# A helical minibinder for a polymerase nucleotidyl transferase domain

Target, a polymerase nucleotidyl transferase domain-containing protein: MAAADEILSSIKSQVLAVVPGAKVLLFGSRAYGVPTSESDWDILILTEQPVDSAIKKNIHTNLFPLSVKIGAFINTLTVQKDDWENNPSYYSLHQTVKSRMVQA

Starting binder, 84 residues: MSDFKEILEELLDYVEDYNIDNLRIALYILRDLIEKYSDGEDKHNALKKVDKLMRKARRPKRNPFTIEEIFFQFIAMLEYLLKQ

Computed backbone of the complex, before any changes:
């Protein structure tokens, strides 16, 4: 089994292939909980460019083979940086994750 | 392998409108396909992923991710299986 750091690095590489320059952060049980080997990888992706459905779809297409290899789902939330900072829709999630995210 | 892959392509078309009820039906169909056409560890792993997506589709508001995310994960799974 690959170490958690190696898996996160692989996730970052696959994400950056679709959205170069993005910030990739781990949250959820694998960042600050008690995960099992089958626990999801919860990933926040903060992009420089605007986000559309094609970008979101392509990120999942790129990540799925890795998710098969590691035996766990990789969930993504892809948001433009300015939108993450300013959109009220993310305020609840901001409070949940605060400074507990792990930068990939 | 044409029947399995033909049905996978039909499932892609079936979920194009992002209707959650269609997704739930498509997941059920995919589960039955995997039971019928897969063996061993690959079958076990694929069923676990489908079952987890089925749970997410039943209770999307408990997931911090949007319902759209569940569709993209399902679509990515179908595309992956089509490439095998």
């Amino acid at each position: 089994m690959a170490a958690a750091d190696e898996i996160l690095s692989s996730i970052k590489s696959q994400v950056l292939a679709v959205v170069p320059g993005a910030k990739v952060l781990l949250f959820g049980s694998r960042a600050y909980g008690v995960p099992t080997s089958e626990s999801d990888w919860d990933i926040l992706i903060l992009t420089e460019q605007p986000v559309d459905s094609a970008i979101k779809k392509n990120i999942h297409t790129n990540l799925f083979p890795l998710s098969v290899k590691i035996g766990a789902f990789i969930n993504t939330l892809t948001v433009q940086k300015d939108d993450w900072e300013n959109n009220p829709s993310y305020y609840s999630l901001h409070q949940t994750v605060k400074s507990r995210m792990v930068q990939a | 392998m044409s029947d399995f892959k033909e049905i996978l392509e039909e499932l892609l078309d079936y979920v194009e409108d992002y209707n959650i009820d269609n997704l739930r039906i498509a997941l059920y169909i995919l589960r039955d396909l995997i039971e019928k056409y897969s063996d061993g560890e690959d079958k076990h792993n694929a069923l676990k992923k489908v079952d987890k997506l089925m749970r997410k589709a039943r209770r999307p508001k408990r997931n911090p991710f949007t319902i759209e995310e569940i569709f993209f994960q399902f679509i990515a799974m179908l595309e992956y299986l089509l490439k095998q």

The target site combines a helical face, spanning Ser53 to Ile70, with neighboring strands and loops bearing Glu38, Asp40 and Phe73. The binder meets it with helices 3 and 4 and their connecting loop. All structures and outcomes here are computed predictions, not measurements. Every mutation is in the binder.

## The two contacting helices

Problem: What follows from p.Lys49Asn and p.Leu53Met in helix 3, with p.Met77Ala in helix 4?

Solution: Predicted binding is improved, and this variant becomes the working design. Asn49 keeps a hydrogen bond to target Ser67 but leaves Val68, which binder Asp42 and Asn45 now touch. Met53 adds target Phe64 to its Phe73 contact, and Ala77 still reaches Phe64. No single mutation can take the credit.

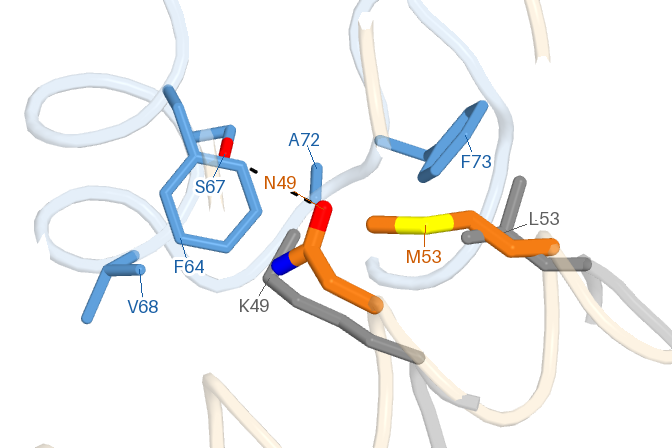
Mutations p.Lys49Asn and p.Leu53Met near target Phe64, Ser67 and Phe73, with old side chains gray, new ones orange and target residues blue. Dashes in these pictures mark polar contacts in a single prediction; the text follows the consensus of the predictions, so the two can differ.

Problem: Does adding a hydroxyl in helix 4, p.Phe72Tyr, matter?

Solution: Predicted binding is essentially unchanged, so Phe72 stays. Either ring lies against target Ser53, Lys56, Lys57 and His60, although binder Glu68 loses its hydrogen bond to Ser53.

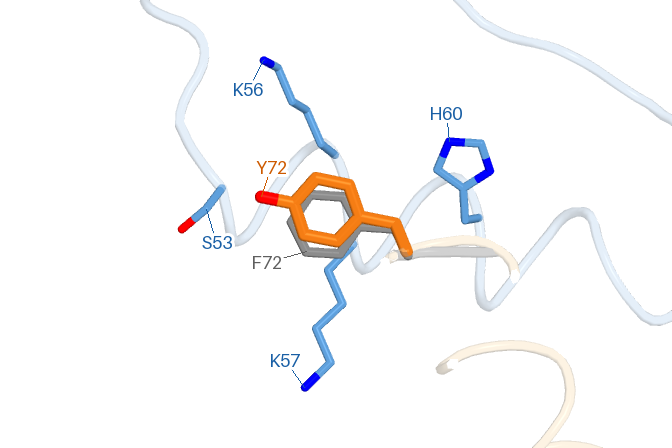
Mutation p.Phe72Tyr with target Ser53, Lys56, Lys57 and His60.

Problem: How does p.Asn45Ile fare in helix 3?

Solution: It is expected to hurt. Asn45 hydrogen-bonds to the backbone of target Val68 and touches Gly71, whereas isoleucine makes no lasting contact. Neighboring hydrogen bonds also vanish, suggesting that the amide anchors this end of the helix.

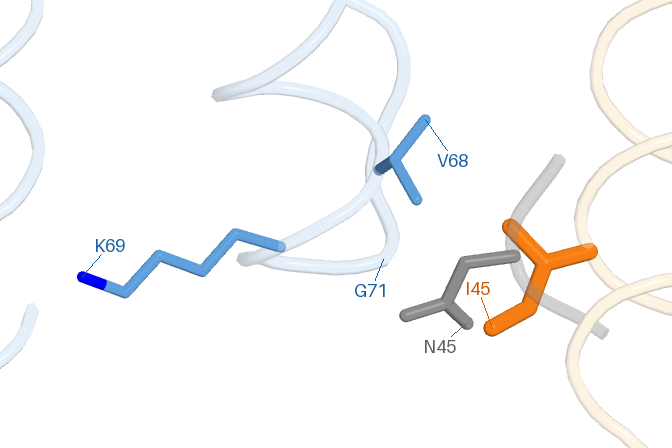
Mutation p.Asn45Ile with target Val68, Lys69 and Gly71.

Problem: One turn along, what does p.Asn49Leu do?

Solution: It is predicted to strengthen binding and joins the working design. Leucine gives up the hydrogen bond to target Ser67 but nestles among Phe64, Ser67, Val68, Ala72 and Phe73. Covering this largely nonpolar patch probably outweighs the lost bond.

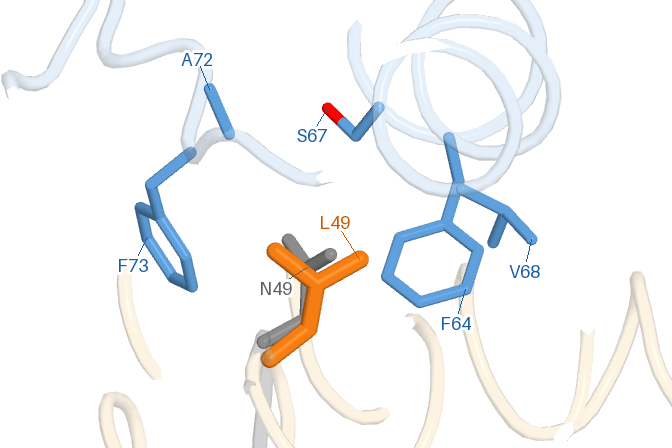
Mutation p.Asn49Leu with target Phe64, Ser67, Val68, Ala72 and Phe73.

## Helix 4 and the target's helical face

Problem: What comes of combining p.Glu68Met, p.Glu69Asp and p.Tyr80Trp?

Solution: The variant scores about level and is not kept. Met68 abandons a hydrogen bond to target Ser53 and a salt bridge to Lys56, while the shorter Asp69 only grazes His60 and Thr76. Trp80 covers Phe64, Pro65 and Val68, as tyrosine does. The polar contacts may be dispensable, or the larger ring may compensate.

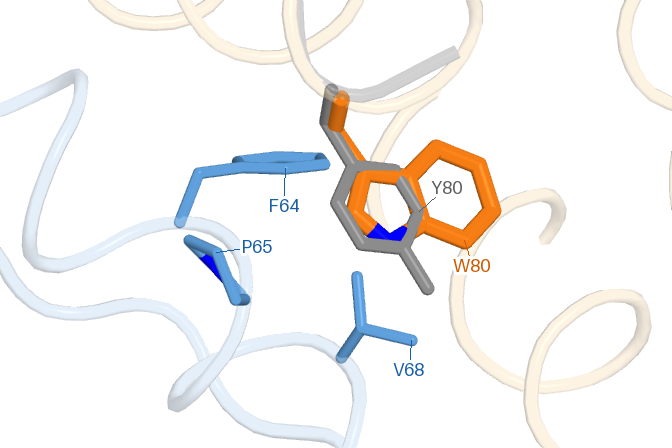
Mutation p.Tyr80Trp with target Phe64, Pro65 and Val68.

Problem: What if p.Ala77Gly removes a methyl group?

Solution: Predicted binding is reduced. Alanine rests against target Phe64, which glycine scarcely reaches, and binder Phe65 loses several contacts. Glycine may also loosen the helix.

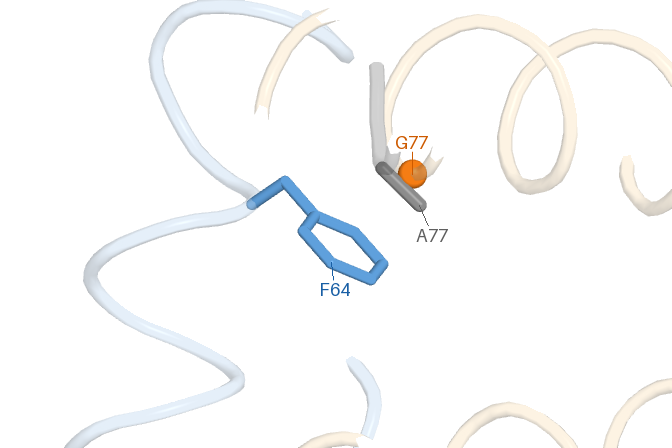
Mutation p.Ala77Gly with target Phe64.

Problem: How does an acid, p.Phe72Glu, compare with the ring?

Solution: Predicted binding hardly changes, and Phe72 remains. Of the ring's four target partners, glutamate keeps only His60. Attraction to nearby target Lys56 and Lys57 could compensate, though no salt bridge appears.

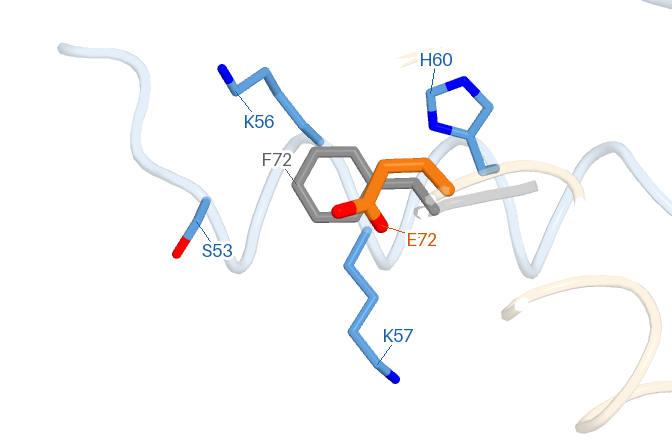
Mutation p.Phe72Glu with target Ser53, Lys56, Lys57 and His60.

Problem: What is the effect of p.Ala77Arg?

Solution: It scores far below the working design. No reliable binding pose emerges, so the contacts cannot be read. Plausibly, a long, charged side chain cannot occupy alanine's place against target Phe64.

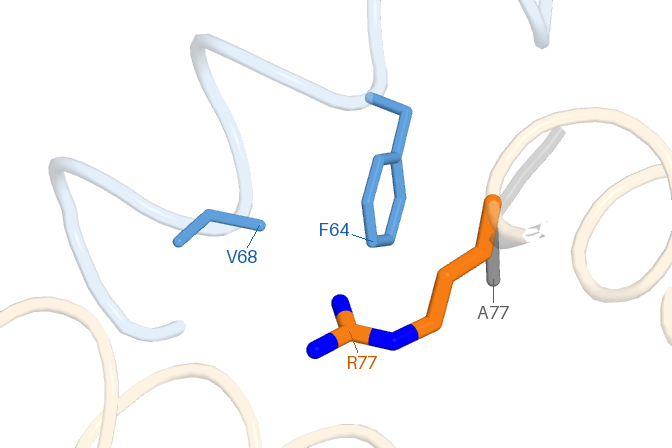
Mutation p.Ala77Arg with target Phe64 and Val68.

## Around target His60, Phe64 and Phe73

Problem: How do p.Leu49Asn, p.Gln73Asn and p.Tyr80Phe act together?

Solution: They are predicted to weaken binding. Asn49 covers less of the nonpolar patch, and the shorter Asn73 loses glutamine's hydrogen bond to the target Ile74 backbone. Phe80 keeps tyrosine's partners. Undoing the earlier leucine gain probably contributes.

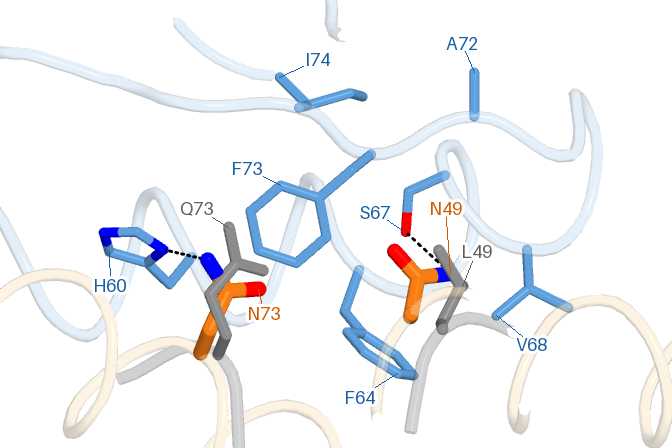
Mutations p.Leu49Asn and p.Gln73Asn with target His60, Phe64, Phe73 and Ile74.

Problem: Does swapping isomers in helix 4, p.Ile75Leu, register?

Solution: Predicted binding is reduced. Isoleucine leans on target Lys57, while leucine only brushes it, so the branching position seems to matter.

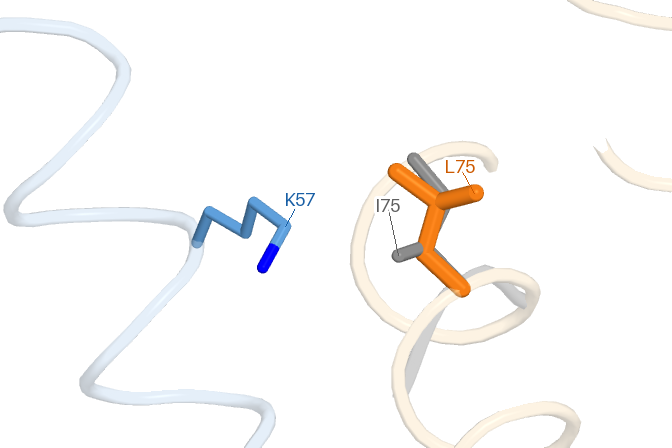
Mutation p.Ile75Leu with target Lys57.

Problem: What does an aromatic ring, p.Leu49Phe, bring to helix 3?

Solution: It is expected to hurt. Of leucine's five target partners, only Phe64 and Phe73 remain, and binder Asp42 and Asn45 lose Val68. The rigid ring probably fits poorly, despite being hydrophobic.

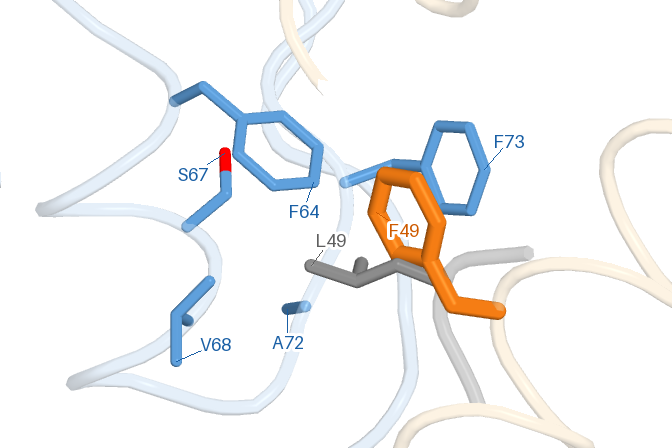
Mutation p.Leu49Phe with target Phe64, Ser67, Val68, Ala72 and Phe73.

Problem: Where do p.Glu69Trp, p.Phe72Met and p.Glu79Gln leave helix 4?

Solution: Predicted binding is sharply reduced. Trp69 exchanges hydrogen bonds to target His60 and Thr76 for contacts with Phe73 and Asn75. Met72 loses target Ser53 and Lys56, while Gln79 keeps the bond to Thr61. Tryptophan's bulk may disturb the fit, but its effect is not isolated.

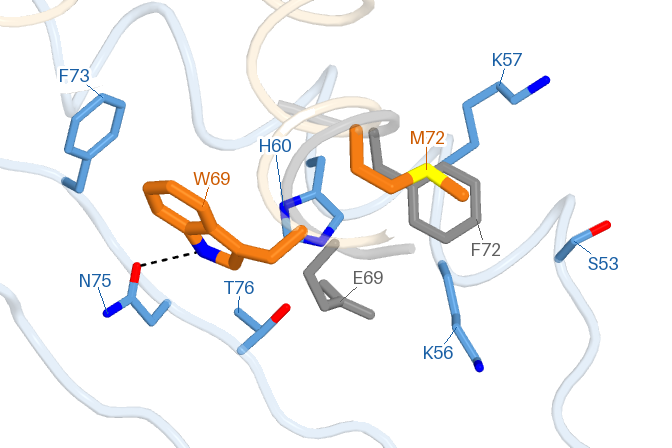
Mutations p.Phe72Met and p.Glu69Trp with target Lys57, His60, Phe73 and Asn75.

Problem: What about p.Leu49Ile with p.Ala76Ser and p.Ala77Leu?

Solution: This variant scores far below the working design. Ile49 misses target Ala72, and Ser76 trades His60 for a hydrogen bond to the Thr61 backbone, while binder Glu79 loses its own Thr61 bond. Leu77 still touches Phe64. Crowding there is possible, but these modest shifts do not explain so large a drop.

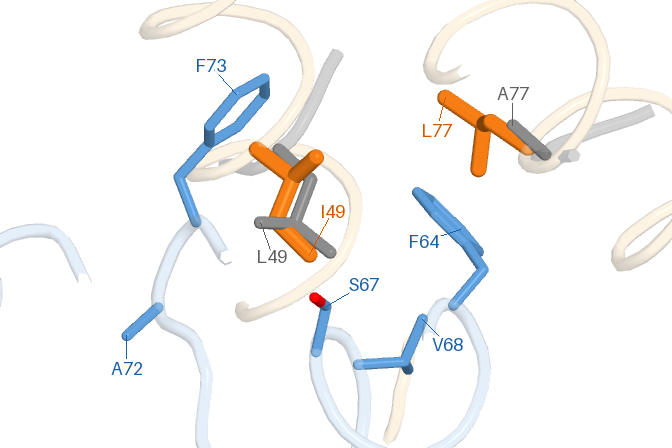
Mutations p.Leu49Ile and p.Ala77Leu with target Phe64, Val68, Ala72 and Phe73.

## The connecting loop and its flanking helices

Problem: What happens with p.Lys56His, late in helix 3?

Solution: It is expected to help and is carried forward. Histidine replaces the salt bridge to target Asp40 with a hydrogen bond and stays against Phe73. Binder Arg62 now bonds to target Asn75, and binder Ile70 reaches Phe73, suggesting that the compact ring lets its neighbors settle closer.

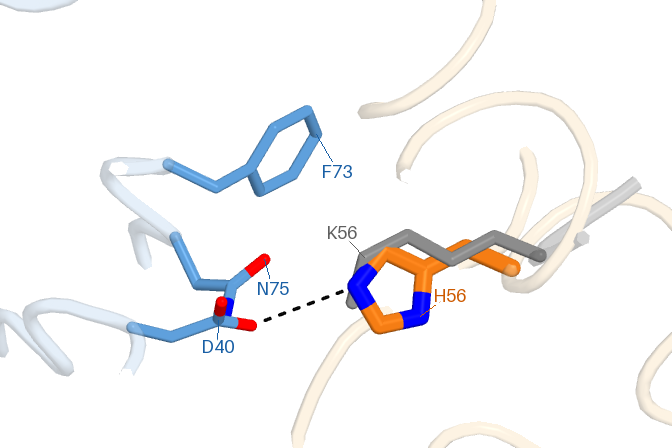
Mutation p.Lys56His with target Asp40, Phe73 and Asn75.

Problem: With His56 in place, how does p.Phe72Gln fare?

Solution: It is predicted to weaken binding greatly. Glutamine keeps target Lys57 and His60 but loses Ser53 and Lys56, and the new contacts of binder His56, Arg62 and Ile70 disappear. Ring loss alone is an incomplete explanation, since glutamate was tolerated. Charge or the changed background may account for the difference.

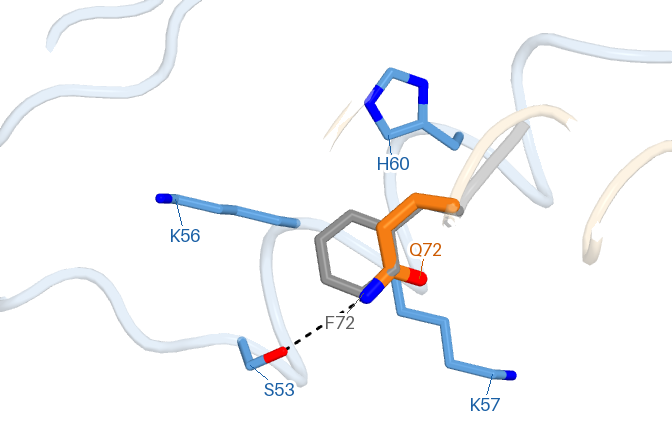
Mutation p.Phe72Gln with target Ser53, Lys56, Lys57 and His60.

Problem: What results from p.Leu49Asn, p.Phe72Tyr and p.Ala77Phe together?

Solution: Predicted binding falls steeply. Asn49 retains only target Phe64 and Ser67, Tyr72 loses Ser53, and Phe77 puts a large ring against Phe64. Tyrosine alone was neutral earlier, making the other two mutations likelier causes.

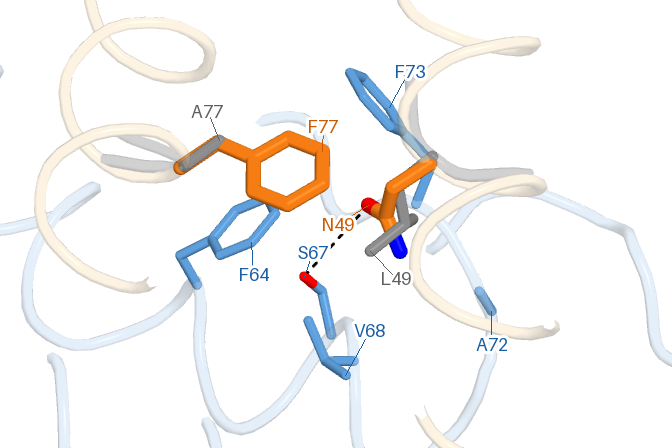
Mutations p.Leu49Asn and p.Ala77Phe with target Phe64, Ser67, Val68 and Phe73.

Problem: Is the charge-preserving loop mutation p.Arg62Lys equivalent?

Solution: It scores below the working design. Arginine hydrogen-bonds to target Asn75, whereas lysine finds no steady partner. Binder Lys61 gains a salt bridge to target Asp40, but binder His56 loses its bond there. Arginine's reach and branched tip seem to matter beyond charge.

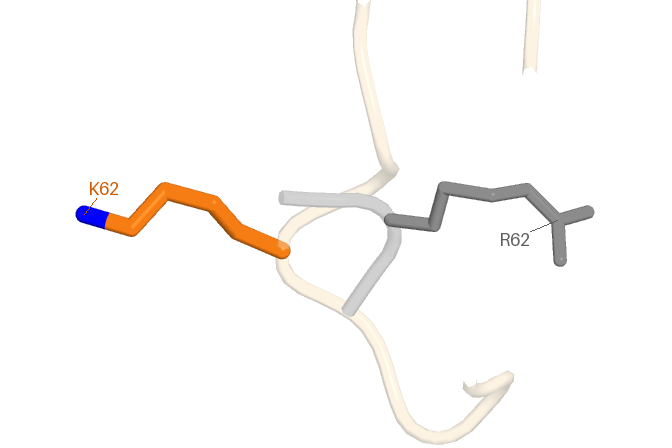
Mutation p.Arg62Lys, with the old binder laid onto the new pose and no target residue close enough to draw.

## What this target wants

The best design carries p.Lys49Leu, p.Leu53Met, p.Lys56His and p.Met77Ala. It scores far above the start, with a confidently predicted interface.

Final binder: MSDFKEILEELLDYVEDYNIDNLRIALYILRDLIEKYSDGEDKHNALKLVDKMMRHARRPKRNPFTIEEIFFQFIAALEYLLKQ

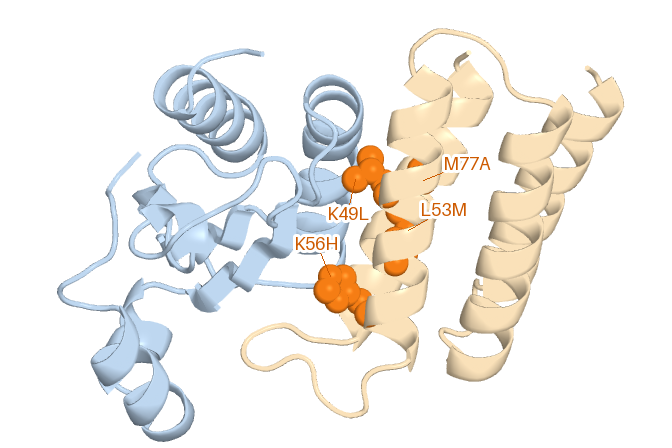
The final complex, with the target pale blue, the binder pale orange and side chains that differ from the start as orange spheres.

The predictions favor closely fitted nonpolar cover for target Phe64, Val68 and Phe73. On the binder, that means leucine at 49, rather than asparagine or phenylalanine, and alanine at 77, with Met53, Ala76 and an aromatic residue at 80 alongside. Ile75 is preferred beside target Lys57. Binder Phe65 spans the target's strands, though it was never varied.

Around this core, the predictions favor specific hydrogen bonds from the binder: Asn45 to the target Val68 backbone, His56 to Asp40, and Arg62 to Asn75. Binder position 72 suits an aromatic ring and tolerated glutamate in an earlier background.

They disfavor isoleucine at 45, lysine at 62, glutamine at 72, and glycine or arginine at 77. Leucine or phenylalanine at 77 and tryptophan at 69 also warrant caution, although each appears only alongside other mutations.